# A minibinder against deoxyuridine 5'-triphosphate nucleotidohydrolase

The surface that this 86-residue binder covers on fungal deoxyuridine 5'-triphosphate nucleotidohydrolase comprises a short helical stretch and neighbouring loops, where a phenylalanine lies among small, polar and charged residues.

Target sequence: MSAAPESNNTTVSSPPAKRVKTAAAMEPIPLQVKKLSDKGRLPTRGSAFAAGYDIYAAHDTTIPARGKALVDTDISLAVPEGTYGRIAPRSGLASKHFIDTGAGVIDADYRGQVKVLLFNHAENDFEIKEGDRVAQLVLERIYTPEVVEVQELQESVRGAGGFGSTG

Starting binder: GGNFAFDLRARAEFRAVGLDYDIFKKALRILVADYKRENGGRFDAGEVGVEFMQAFRKANPRFNRLSAAEQKRIEDIKYRLLDQMR

The target's helix presents S91, A94, S95 and K96, and its loops present F98, D100 and H121 through N124. The binder meets them with helices 2 and 3, the following loop and the start of helix 4. All structures and effects of edits described here are computed predictions, not measurements. Each variant is built on, and compared with, the best design so far, called the incumbent.

(1) F52V+A55R makes predicted binding much weaker. In the incumbent's helix 3, F52 lies against target F98 and A55 against target K96, but the variant cannot be placed reliably. Valine probably gives up aromatic packing, while arginine brings bulk and positive charge beside a lysine.

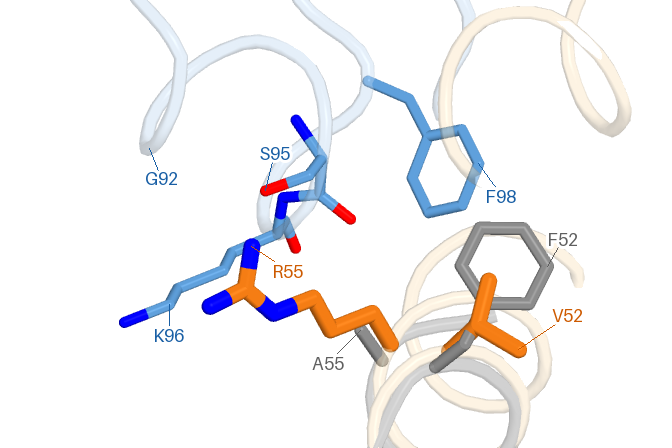
F52V+A55R, overlaid on the incumbent's pose near target K96 and F98, with old side chains gray, new ones orange and target residues blue. Each close-up shows one of several predicted models, with close polar atoms joined by dashes; the text counts only contacts that most of the models share.

(2) Introducing A55V+A59S decreases predicted affinity. Binder A55 touches target K96, and A59 fits against target F98 and A122 while sharing a backbone hydrogen bond with target E123. Larger side chains may crowd this close approach, though the variant's pose is uncertain.

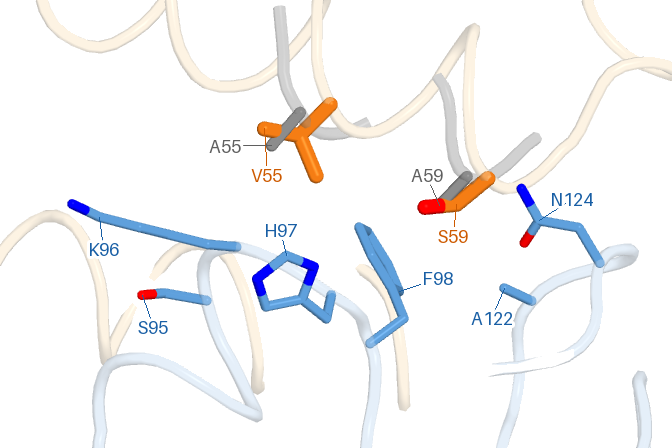
A55V+A59S beside target K96, F98 and A122.

(3) In the A27K+D34L variant, modelled recognition of the target is much poorer. On helix 2, A27 rests on target F98 and D34 hydrogen-bonds to target S91. No dependable pose emerges, plausibly because lysine pushes a charge into a tight nonpolar site and leucine cannot make the hydrogen bond.

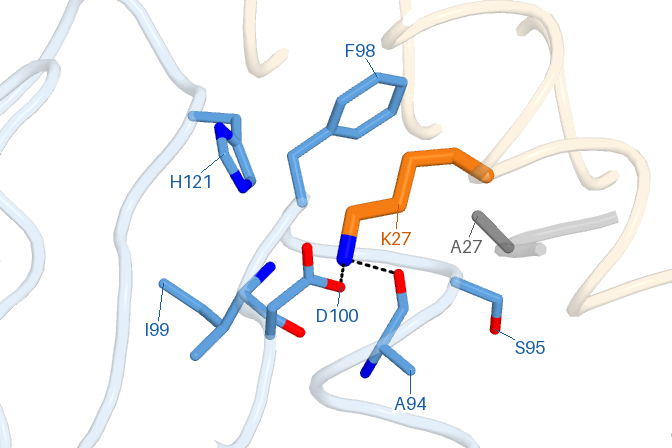
A27K beside target A94, F98 and D100.

(4) Variant K26D+D34E gives a predicted loss of affinity. Binder K26 forms a salt bridge with target D100, which aspartate would be expected to repel. The longer glutamate may also misalign the bond to target S91, but the new contacts are unresolved.

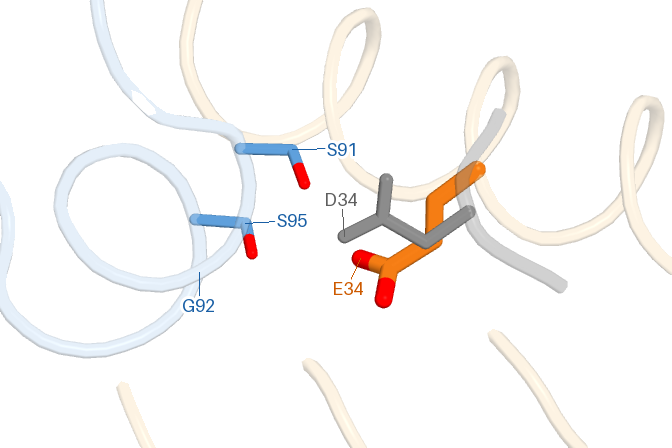
D34E beside target S91, G92 and S95.

(5) I23L+A55E+A59H makes computed binding much weaker. Binder I23, on helix 2, touches target H121, while the alanines face target K96 and F98. The variant has no convincing placement. Glutamate could in principle pair with the lysine, but crowding by histidine or the altered shape of leucine may outweigh that.

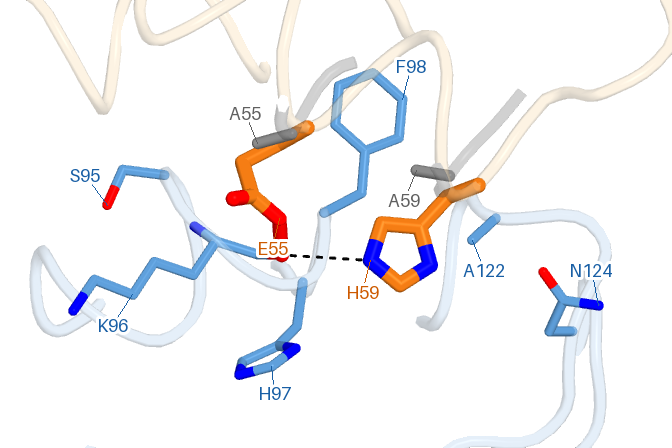
A55E+A59H beside target K96, F98 and A122.

(6) Introducing A55W+K58S+P61R greatly decreases predicted affinity. Beforehand, A55 meets target K96, the K58 backbone bonds to target N124, and P61 touches target E123. Afterward the pose is unclear. Tryptophan may be too large for the alanine's site, although its effect is not isolated.

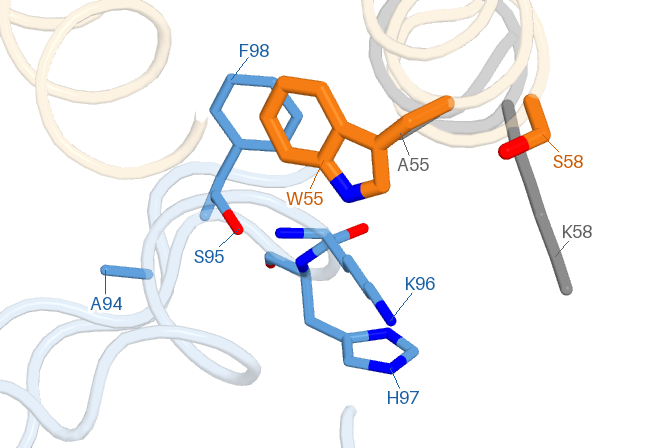
A55W+K58S, overlaid on the incumbent's pose near target S95, K96 and F98.

(7) In the N60S+R62E variant, predicted recognition is much poorer. The binder's loop residue N60 hydrogen-bonds to target R66, and R62 on helix 4 pairs with target E123. Serine may fall short of its partner and glutamate may repel E123, though no trustworthy pose is available to show it.

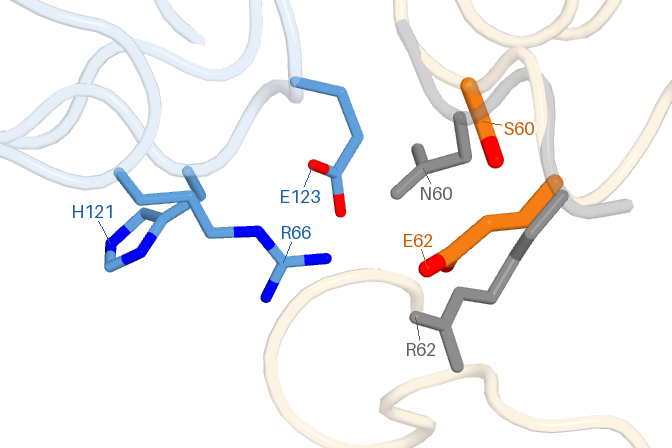
N60S+R62E beside target R66, H121 and E123.

(8) Variant P61K+R62Y gives about the same predicted affinity, and the starting design remains the incumbent. Proline's packing and arginine's salt bridge, both with target E123, give way to backbone hydrogen bonds with that residue. The salt bridge thus appears replaceable in this combination.

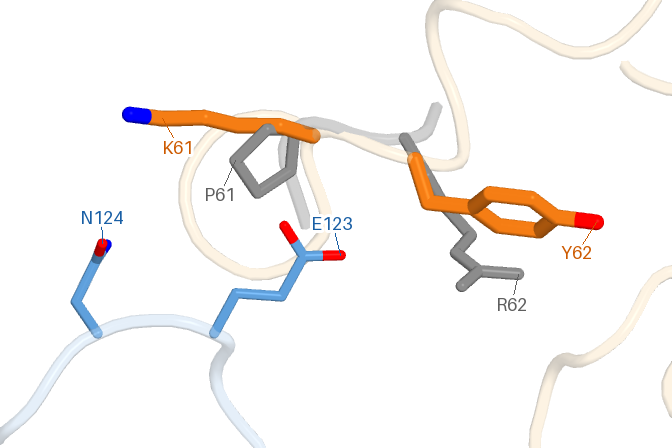
P61K+R62Y beside target E123 and N124.

(9) K26R+A55S makes predicted binding stronger, and both edits are carried forward. R26 keeps the salt bridge to target D100, S55 still touches target K96, and the binder's unchanged E51 gains a salt bridge to that lysine. Arginine may engage the carboxylate better, or the small polar serine may help position the lysine; their shares cannot be separated.

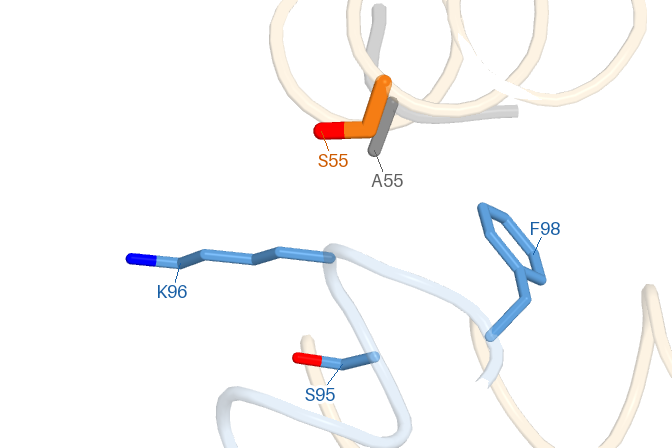
A55S beside target S95, K96 and F98.

(10) Introducing F52Y+A59N sharply decreases computed affinity. Both original side chains lie against target F98, and the variant finds no reliable pose. The added hydroxyl and amide are probably costly to fit and bury beside that ring.

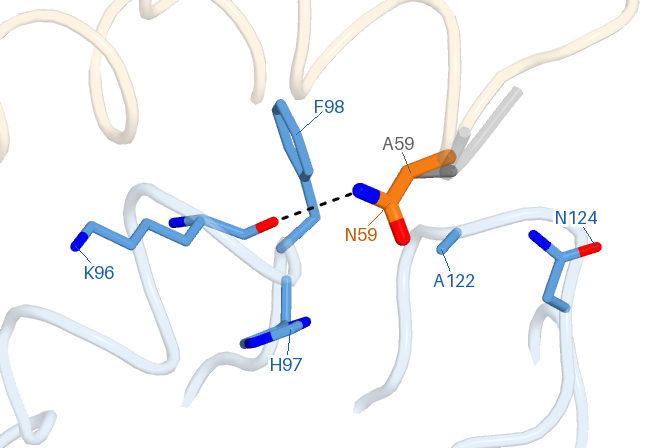
A59N beside target F98, A122 and N124.

(11) In the F4Y+V50A+N60F variant, modelled recognition is better, and all three edits enter the incumbent. Binder position 60 trades its hydrogen bond to target R66 for packing against target F98, H121, A122 and E123, while binder A59 loses touch with A122. Positions 4 and 50, on helices 1 and 3, make no consistent target contact before or after. The new ring is the likeliest explanation, but indirect effects of the other edits remain possible.

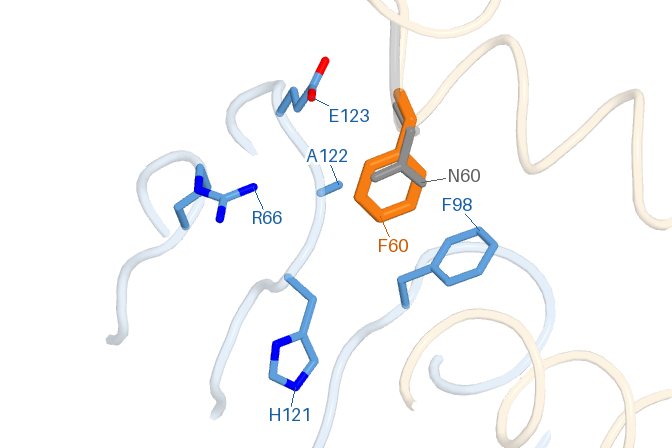
N60F among target R66, F98, H121, A122 and E123.

(12) Variant I23A+I30R+F60Y gives a large predicted loss of affinity. Alanine shortens the side chain that meets target H121, arginine replaces an isoleucine seated on target S91, A94 and S95, and tyrosine adds a hydroxyl to the loop's ring. Lost packing and buried polarity are plausible causes, but the pose is too uncertain to tell.

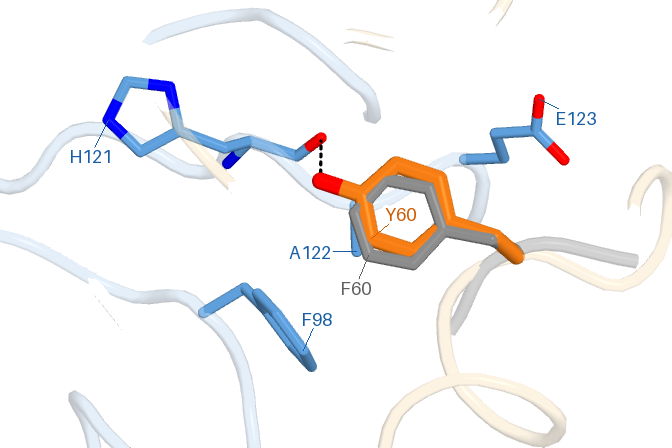
F60Y beside target F98, H121, A122 and E123.

(13) F52Q+A59V makes predicted binding much weaker. Where F52 lay firmly on target F98, glutamine only grazes that ring and target S95. V59 keeps the alanine's contacts and reaches target A122, while binder R62 loses its packing on target E123. The missing aromatic contact probably matters, and valine may also displace the neighbouring loop.

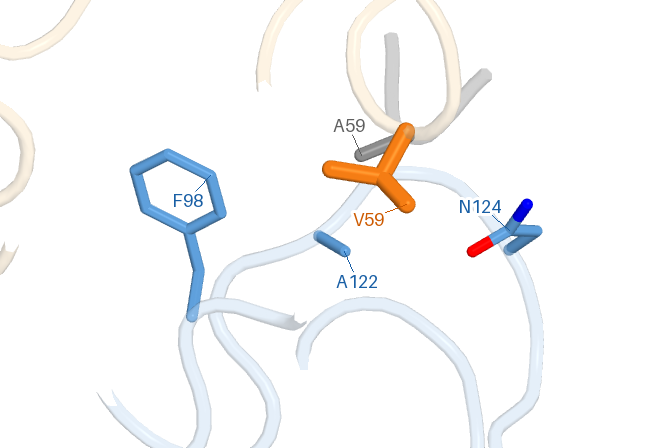
A59V beside target F98, A122 and N124.

(14) Introducing D34L+F60V+R62Y greatly decreases modelled affinity. L34 touches target S91 without the hydrogen bond. V60 reaches only target E123, to which Y62 retains just a backbone bond, and binder E51 loses its salt bridge to target K96. Since R62Y is tolerated in variant 8, the other edits are the likelier causes.

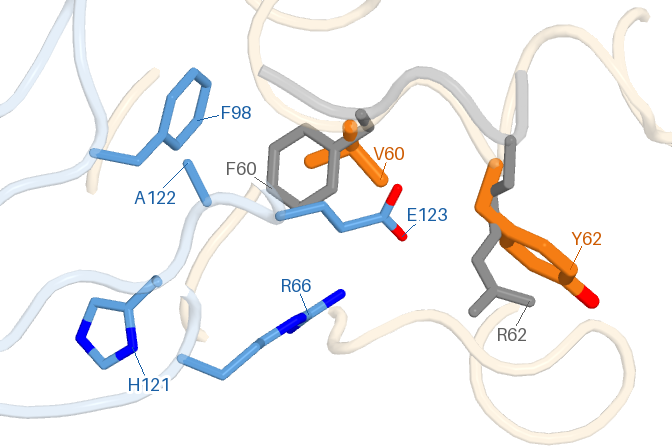
F60V+R62Y beside target F98, H121 and E123.

(15) In the L31A+A59V+F60Y variant, predicted recognition is much poorer. On helix 2, alanine keeps little of leucine's contact with target S95, and the bridge from binder E51 to target K96 disappears. There are gains: V59 reaches target A122, Y60 bonds to the backbone of target H121 in place of packing there, I23 meets target F98, and D34 bonds to target S95. These apparently do not offset the losses or possible crowding.

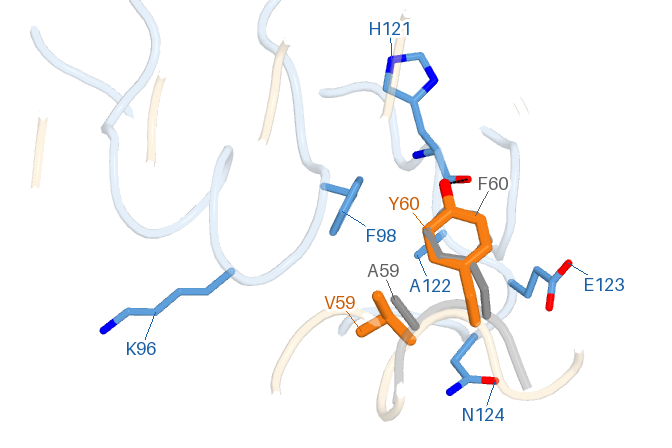
A59V+F60Y beside target F98, H121, A122 and E123.

(16) Variant A59S+R62Y gives roughly equal predicted affinity, so the incumbent stays. S59 preserves the contact with target F98 and the backbone bond to target E123. Y62 gives up arginine's packing and salt bridge with E123 but keeps the backbone bond. The tolerance of serine points to A55V as the problem in variant 2, although the backgrounds differ.

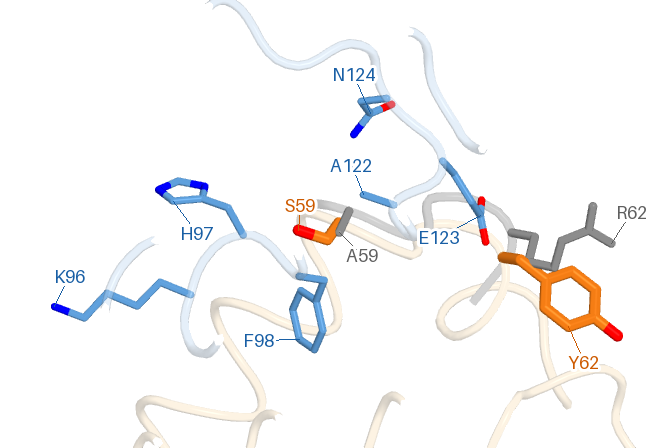
A59S+R62Y beside target F98, A122 and E123.

(17) S55T+F60W makes computed binding much weaker. Both larger side chains keep their predecessors' target partners, yet binder P61 loses its packing on target E123 and R62 its backbone bond there. Extra bulk may nudge helix 4 away, though these modest changes explain the size of the loss only partly.

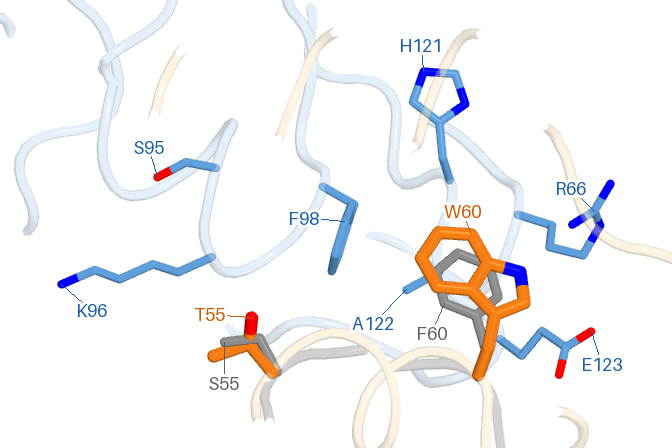
S55T+F60W beside target K96, F98, H121 and E123.

The best design is variant 11, which carries F4Y+K26R+V50A+A55S+N60F and is predicted to bind far better than the start.

Final binder: GGNYAFDLRARAEFRAVGLDYDIFKRALRILVADYKRENGGRFDAGEVGAEFMQSFRKAFPRFNRLSAAEQKRIEDIKYRLLDQMR

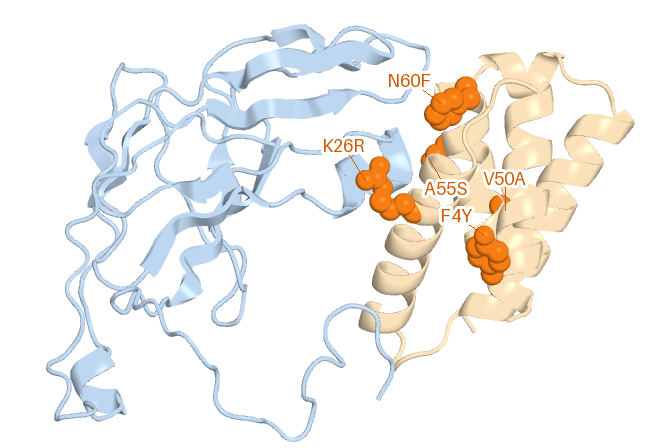
The final complex, with the target pale blue, the binder pale orange and side chains that differ from the start as orange spheres.

The predictions favor a close, largely nonpolar enclosure of target F98, built from binder phenylalanines 52, 56 and 60, a small A27, and alanine or serine at 59. Beside it, binder I23 covers target H121, while I30 and L31 cover the target's helix. The favored polar pairs join binder R26 to target D100, D34 to target S91, and E51 to target K96, with a small residue at binder position 55. At binder positions 61 and 62, backbone bonding to target E123 seems to allow some freedom of side chain.

Because every variant combines edits, what to avoid is inferred. The predictions disfavor anything larger than serine at binder positions 55 and 59, replacing phenylalanine at 52 or 60 even with another aromatic, trimming the aliphatic residues of helix 2, burying charge, and placing acids opposite target D100 or E123.